Biochemist: The target is the N-terminal domain of a resolvase from Actinomycetes.

Target sequence: MNETGSAAVLDSPRTVRTVPHAYGYMRVPRDVEDEKVKLLEDQTVAYAERSGLHFVRFFFEFHCGSHEAFEELIAELIRADAHHVVVPSLRHLAQNGLLQDQMLERLEFSARAQVLAMRLRTAIE

Starting minibinder: SIIERYRREVEEAAKEEDLVEKYRRLERVFNDFLEELERMPASYEEKQRLVREFFFGDFPPLSPMELIKLREIFREQ

Modelled complex:
Amino acid sequence: MNETGSAAVLDSPRTVRTVPHAYGYMRVPRDVEDEKVKLLEDQTVAYAERSGLHFVRFFFEFHCGSHEAFEELIAELIRADAHHVVVPSLRHLAQNGLLQDQMLERLEFSARAQVLAMRLRTAIE
Amino acid sequence: SIIERYRREVEEAAKEEDLVEKYRRLERVFNDFLEELERMPASYEEKQRLVREFFFGDFPPLSPMELIKLREIFREQ
Repeated sequence: MNETGSAAVLDSPRTVRTVPHAYGYMRVPRDVEDEKVKLLEDQTVAYAERSGLHFVRFFFEFHCGSHEAFEELIAELIRADAHHVVVPSLRHLAQNGLLQDQMLERLEFSARAQVLAMRLRTAIE
Repeated sequence: SIIERYRREVEEAAKEEDLVEKYRRLERVFNDFLEELERMPASYEEKQRLVREFFFGDFPPLSPMELIKLREIFREQ
């Protein structure tokens, strides 16, 4: 059972670990090139993995004013019992502070999820 | 009310037959709502309630087919 060479005696809680799962969320405005979006995705995934999270997949918000992808993200967090959302920056959640705060609050109350923002050193987001 | 006024603007924008133009008009309505809400002499908690009601309480203004088509358009850019 234990791969540490000690059988049942080392079947301790410390050998049964699950790496926390993380989901990504990005807004993709129509004026951003595909190559730039792909780079941002790759960087965000790398940030999640470096932060000790297992990255599952992105939810992309392509719809103005409707937050269907965000609602789907919440549903998936609840279904998977996951508690981490990774974004390139908080502006990808929302640029307006009132809306951003509401979205953070909904993640906390609905899924007990926190948002981690990568913040690119050279990004203009 | 502010909600009723902006929902009427959403309904008017939803009448636009050109999908890209409908998207642009809806985006403007949502931004205008947020800008007016920021200026409102109301508590932060009341503003949060209004944001929740307007953005997360009703049917989306675009159909599932319109959303799929928009995703195709934006994916090509």

Every structure here, and every gain, loss or unchanged result, is a computational estimate rather than a measurement.

Rate the binder substitutions Gln48→Met/Arg52→His as positive, negative or null for affinity.

Structural biologist: Strongly negative, the prediction says. In the starting binder, both residues sit on helix 3 against target Gln102, and Gln48 also hydrogen-bonds to the backbone of target Leu98. The variant has no reliable bound arrangement, and this step cannot separate the two substitutions. The starting design remains the parent sequence.

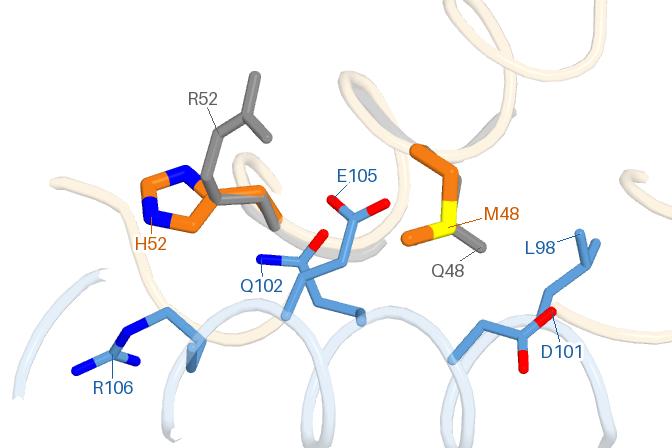
Gln48→Met/Arg52→His near target Leu98 and Gln102, with old side chains gray, new ones orange and target residues blue. Dashes in these pictures mark polar contacts in a single prediction; the description keeps to bonds found in a majority of the models.

Biochemist: Does Leu34→Ile/Val51→Ile favour or disfavour binding?

Structural biologist: It is predicted to disfavour binding heavily. Binder Leu34, on helix 2, touches target Asn96 and Leu99, while Val51, on helix 3, meets target Leu99 and Gln102. With the isoleucines, the binder cannot be placed with confidence. Both positions stay hydrophobic, so size or branching may matter at one or both.

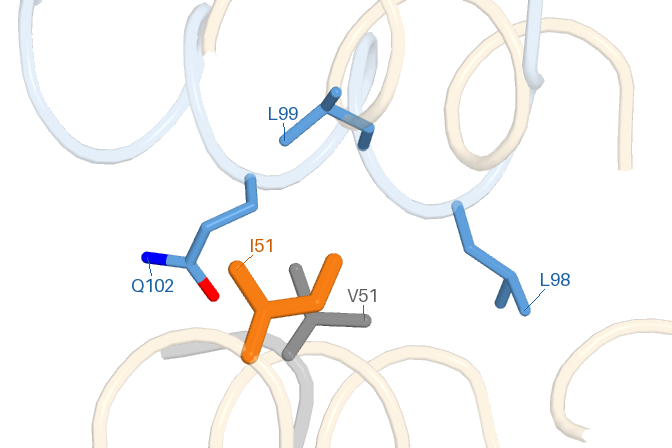
Val51→Ile overlaid on the parent's pose, beside target Leu98, Leu99 and Gln102.

Biochemist: Suppose Phe30→Gln/Leu62→Phe were present. Would this be a poorer binder?

Structural biologist: No, a better one, by prediction. Binder Phe30, on helix 2, rests on target Cys64 and Gly65. Glutamine keeps the Gly65 contact and hydrogen-bonds to its backbone, which plausibly suits a loop with available peptide groups. Binder loop position 62 makes no lasting contact before or after, and binder Tyr23 leaves target Arg30. Neither substitution earns the credit alone, and both enter the parent sequence.

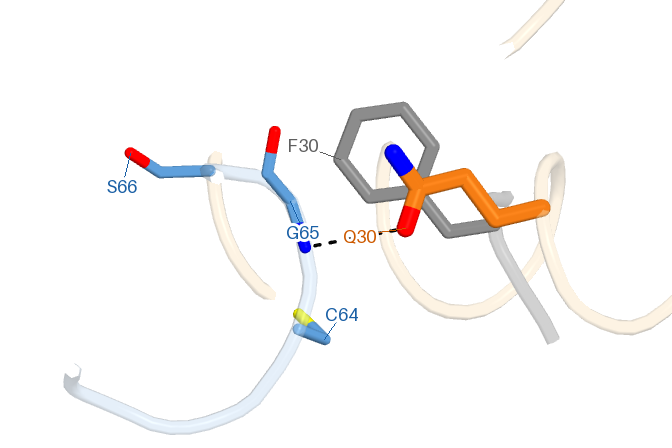
Phe30→Gln beside target Cys64, Gly65 and Ser66.

Biochemist: How would you rate Arg24→Tyr/Val51→Tyr for affinity?

Structural biologist: Very negative, as computed. Binder Arg24, on helix 2, lies near target Arg30, so replacing it could ease repulsion. However, tyrosine at 51 may be too bulky for valine's place against target Leu99 and Gln102. No dependable complex emerges to confirm either idea.

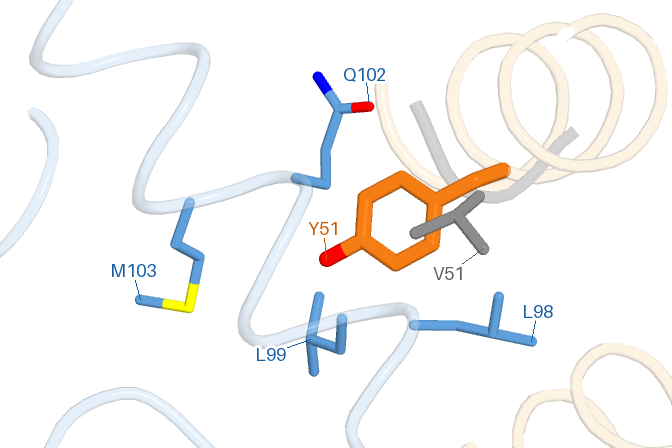
Val51→Tyr overlaid on the parent's pose, with target Leu99, Gln102 and Met103.

Biochemist: Comment on whether Tyr23→Val/Lys47→Phe favours or disfavours binding.

Structural biologist: It greatly disfavours predicted binding. Binder Tyr23, on helix 2, lies against target His63 and Cys64, and Lys47, on helix 3, against target Leu98. One site loses a ring, and the other trades a flexible, charged chain for a rigid ring. The variant's placement is too uncertain to show which matters.

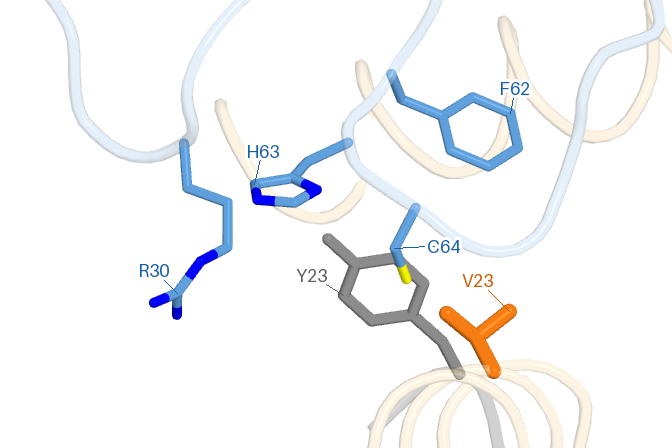
Tyr23→Val superimposed on the parent's pose, near target His63 and Cys64.

Biochemist: With Tyr23→Ile/Phe56→Gln, would the binder be better or poorer?

Structural biologist: Poorer, in the model. Binder Ile23 keeps target His63 but loses Cys64. Phe56, on binder helix 3, nestles among target His67, Phe70, Leu99, Gln102, Met103 and Arg106, whereas glutamine holds none of them steadily. A polar amide probably fills this largely hydrophobic pocket badly. Binder Gln30 and Gln48 also lose backbone hydrogen bonds to the target, although Arg71 gains a salt bridge to target Glu72.

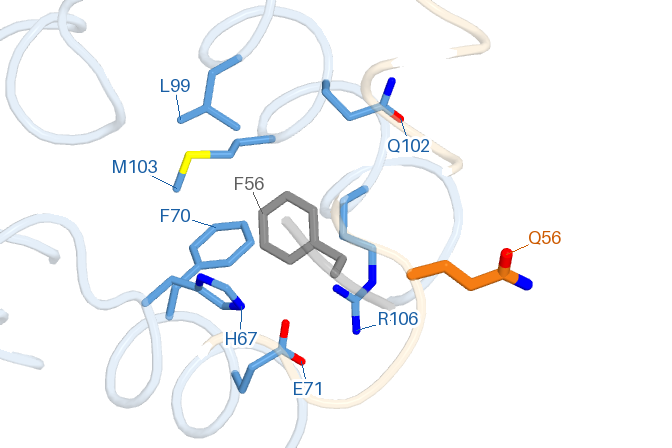
Phe56→Gln among target His67, Phe70, Leu99 and Met103.

Biochemist: Is Val51→Met/Arg71→Phe positive, negative or null?

Structural biologist: Sharply negative for predicted affinity. In the parent sequence, Val51 contacts target Leu99 and Gln102, and Arg71, on helix 4, contacts target Phe62. The variant finds no convincing pose. Isoleucine, tyrosine and methionine are all larger than valine, suggesting limited room at 51, though each comes with another substitution.

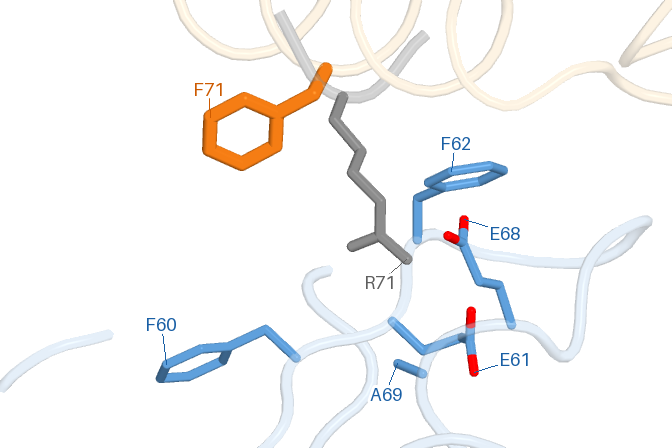
Arg71→Phe overlaid on the parent's pose, near target Phe60, Phe62 and Glu68.

Biochemist: Would Phe56→Tyr/Leu67→Ile favour or disfavour binding?

Structural biologist: It is expected to disfavour binding severely. On binder helix 4, Ile67 touches target Glu68 just as leucine does. Tyr56, however, loses phenylalanine's steady pocket contacts, perhaps because its hydroxyl is hard to accommodate. Binder Gln30 also loses its bond to target Gly65. New salt bridges from binder Arg52 and Arg71 to target Glu105 and Glu72 apparently cannot compensate.

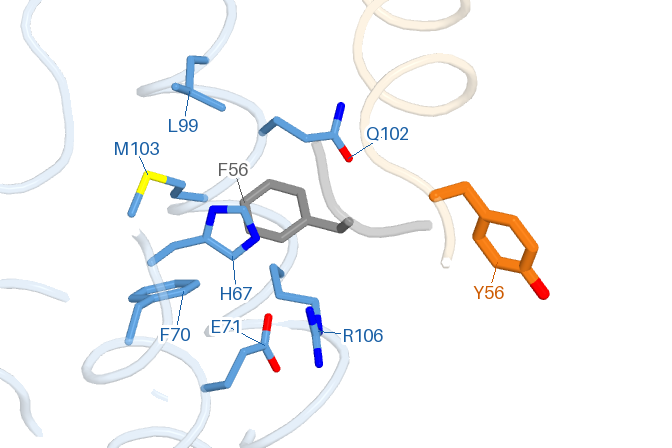
Phe56→Tyr with target His67, Phe70, Met103 and Arg106.

Biochemist: Suppose the binder carried Tyr23→Ser/Leu67→Val. Would it be poorer?

Structural biologist: No, it is predicted to be better. Binder Ser23 gives up target His63, keeps Cys64 and hydrogen-bonds to Arg30. Binder Glu27 now reaches target His63 and bonds to the Cys64 backbone, while binder Phe62 settles against that cysteine. Removing the large ring may let these neighbours approach the target loop. Binder Val67 retains target Glu68. The gain belongs to the pair, and both join the parent sequence.

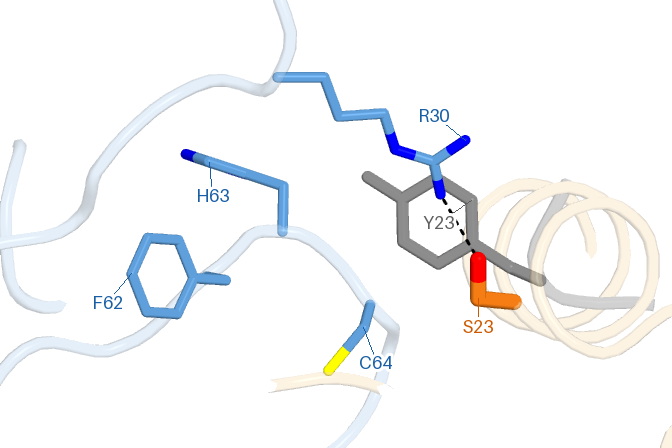
Tyr23→Ser beside target Arg30, His63 and Cys64.

Biochemist: Rate Gln48→Met/Leu50→Gln for affinity.

Structural biologist: Null, most likely, on these predictions. Binder Gln48 bonds to the backbone of target Leu98 and Gln102. Methionine lies along target Asp101, Gln102 and Glu105 and bonds to Gln102 through its own backbone, so broader packing may offset the lost polar group. Binder position 50, also on helix 3, has no stable contact either way. This tolerance casts suspicion on His52 in the first step, although the background differs. The parent sequence stays.

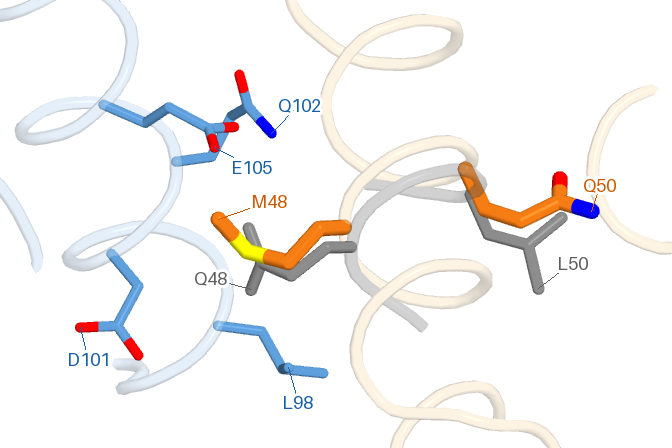
Gln48→Met/Leu50→Gln with target Leu98, Asp101, Gln102 and Glu105.

Biochemist: Does Gln48→Tyr/Gln77→Met favour or disfavour binding?

Structural biologist: It strongly disfavours modelled binding. Binder Tyr48 covers target Asp101, Gln102 and Glu105 and hydrogen-bonds to Glu105, but lacks glutamine's backbone bonds. Binder Leu34 and Tyr44 lose their packing against target Leu99 and Asp101, respectively, so the ring may disturb the surrounding fit. The binder's terminal residue 77 makes no regular contact in either form, though it could still contribute.

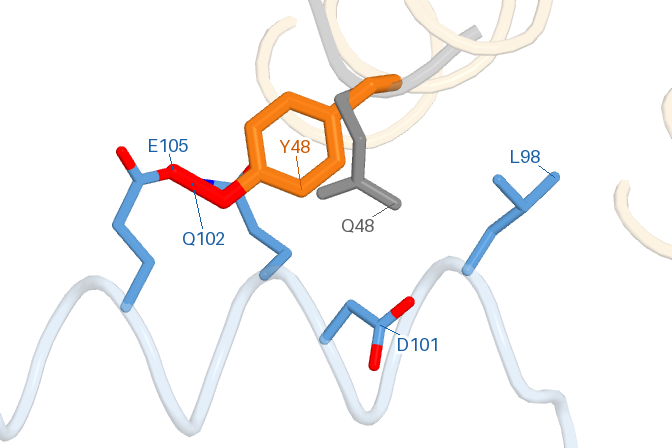
Gln48→Tyr near target Asp101, Gln102 and Glu105.

Biochemist: If Phe55→Glu/Phe56→Arg were present, would the binder be poorer?

Structural biologist: Yes, far poorer, by prediction. Binder Phe55 leans on target His67 and Leu99, next to Phe56 in its pocket. With both rings replaced by charged groups, no trustworthy pose remains. Lost hydrophobic packing and the cost of burying charge are likely reasons.

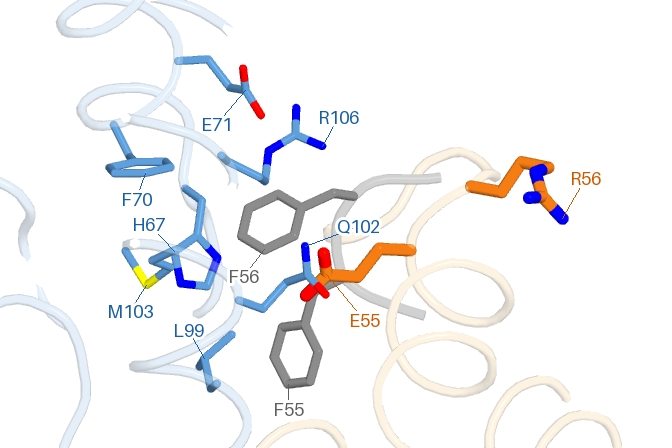
Phe55→Glu/Phe56→Arg overlaid on the parent's pose, with target His67, Phe70 and Leu99.

Biochemist: Is Val20→Leu/Gln48→Met positive, negative or null?

Structural biologist: Null for computed affinity. Binder position 20, on helix 2, only grazes target Arg30 with either side chain. Met48 again trades glutamine's bond to target Leu98 for wider packing across Asp101, Gln102 and Glu105. Binder Arg52 now touches target Arg106, adding contact but bringing like charges together. Neither substitution is kept.

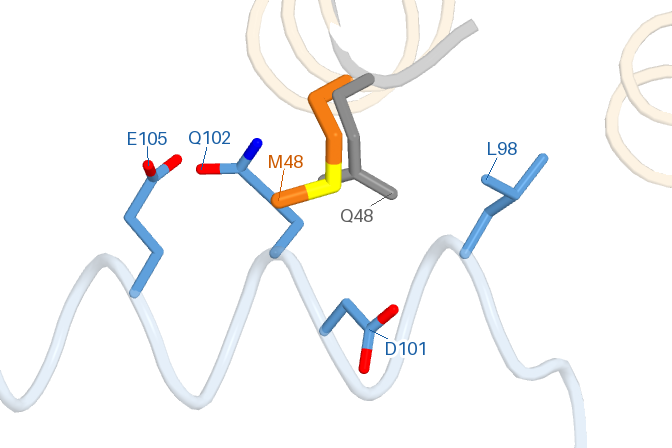
Gln48→Met beside target Asp101, Gln102 and Glu105.

Biochemist: Comment on whether Arg75→Met/Glu76→Arg favours or disfavours binding.

Structural biologist: It does neither in the model. Both sit in the binder's tail. Position 75 skims target Phe62 before and after, while Arg76 loses the contact that glutamate makes with that ring. This peripheral contact seems to contribute little, and the parent sequence is unchanged.

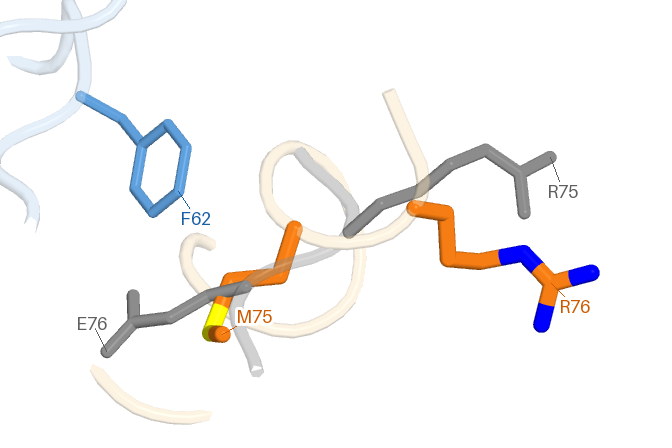
Arg75→Met/Glu76→Arg near target Phe62, with the parent overlaid on the variant's pose.

Biochemist: Suppose Phe56→Met/Pro61→Val were present. Better or poorer?

Structural biologist: Much poorer, the prediction says. Binder Met56 only brushes target Leu99, Gln102, Met103 and Arg106, and misses His67 and Phe70. Hydrophobicity without the ring's shape may be insufficient. Binder Val61 loses proline's faint contact with target Gly65 and could also loosen its own loop, so the blame may be shared.

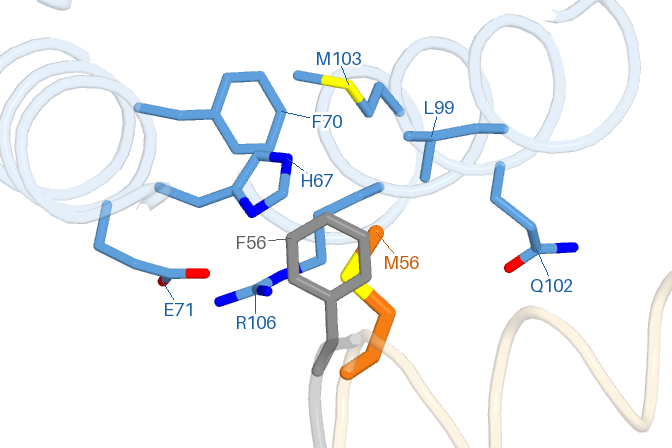
Phe56→Met among target Phe70, Leu99, Gln102 and Met103.

Biochemist: How does Glu38→Ala/Glu76→Asn rate for affinity?

Structural biologist: Null, as estimated. Binder Glu38, on helix 2, hydrogen-bonds to target Asn96 and touches Leu98, and alanine does neither. Binder Asn76 lets go of target Phe62, and Glu27 loses its bond to target Cys64, while binder Phe74 gains contact with that cysteine. The lost interactions look dispensable here, but the parent sequence stands.

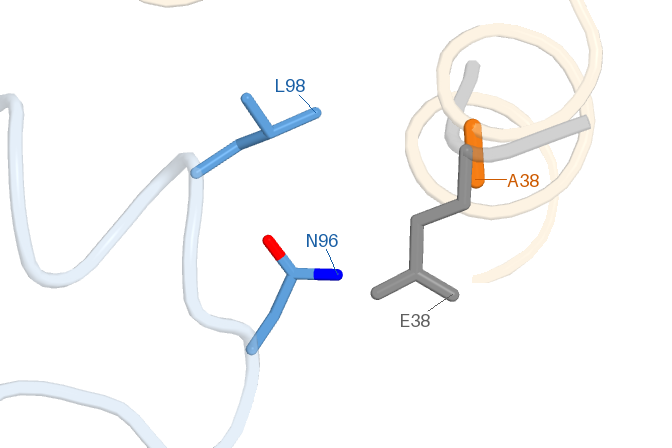
Glu38→Ala beside target Asn96 and Leu98.

Biochemist: Does Ser23→Tyr/Phe56→Ile favour or disfavour binding?

Structural biologist: It disfavours predicted binding by a wide margin. Binder Ile56 has no stable hold on the pocket, perhaps because its short, branched chain cannot reach like a ring, and the binder shifts on the target. Tyr23 touches target His63 and bonds to the Cys64 backbone, but serine's bond to target Arg30 disappears, as do those from binder Glu27 and Gln30 to the target loop.

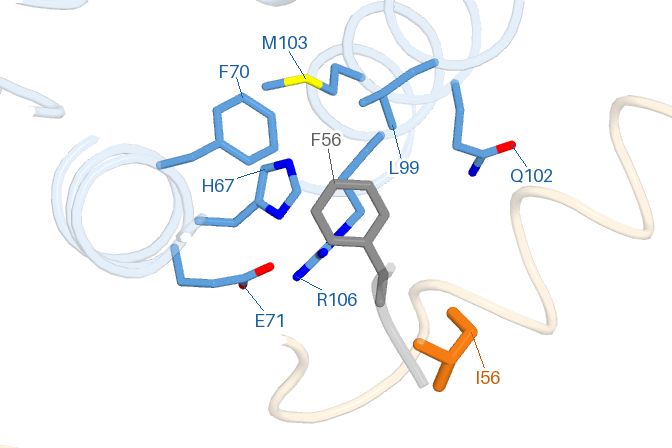
Phe56→Ile with target His67, Phe70, Leu99 and Met103.

Biochemist: With Ser23→Tyr/Phe62→Leu, would the binder be poorer?

Structural biologist: Yes, it is expected to be poorer. Both positions revert to their starting residues. Binder Tyr23 rests on target His63 and Cys64 without the Arg30 bond, and binder Glu27 loses its His63 contact and Cys64 bond. Binder Phe62 covers target Cys64, Gly65 and Ser66, which leucine fails to hold. Ser23 and Phe62 may work together around this loop, though their shares remain unresolved.

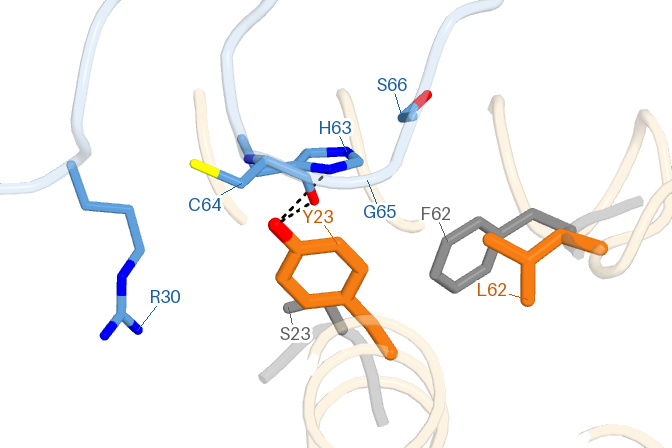
Ser23→Tyr/Phe62→Leu near target Arg30, His63, Cys64, Gly65 and Ser66.

Biochemist: Which design is best overall?

Structural biologist: The one carrying Tyr23→Ser/Phe30→Gln/Leu62→Phe/Leu67→Val. It is predicted to be far better than the start, with a confidently modelled interface.

Its sequence: SIIERYRREVEEAAKEEDLVEKSRRLERVQNDFLEELERMPASYEEKQRLVREFFFGDFPPFSPMEVIKLREIFREQ

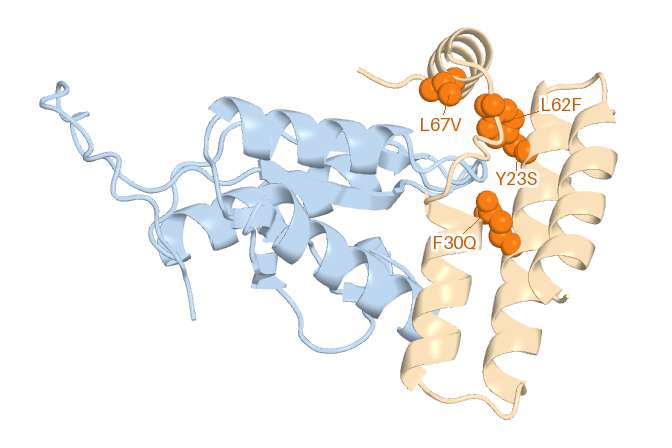
The final complex, with the target pale blue, the binder pale orange and side chains that differ from the start as orange spheres.

Biochemist: What does this target want from a binder?

Structural biologist: The predictions favour a closely fitted hydrophobic core. Binder Phe56 fills the pocket around target Phe70, Leu99 and Met103, supported by Phe55, a small Val51, and Leu34 and Leu37 over target Leu99 and Leu98. Binder position 48 accepts a flexible glutamine or methionine.

Around target Arg30 and the loop from His63 to Ser66, they favour hydrogen-bonding side chains, namely binder Ser23, Glu27 and Gln30, with binder Phe62 lying across the loop. Binder positions 20, 38, 50, 75 and 76 appear more forgiving.

Because the substitutions come in pairs, single-residue lessons are inferences. Still, the predictions argue against enlarging binder Val51, putting tyrosine at 48 or charges at 55 and 56, and above all against replacing Phe56, even with tyrosine, methionine or isoleucine.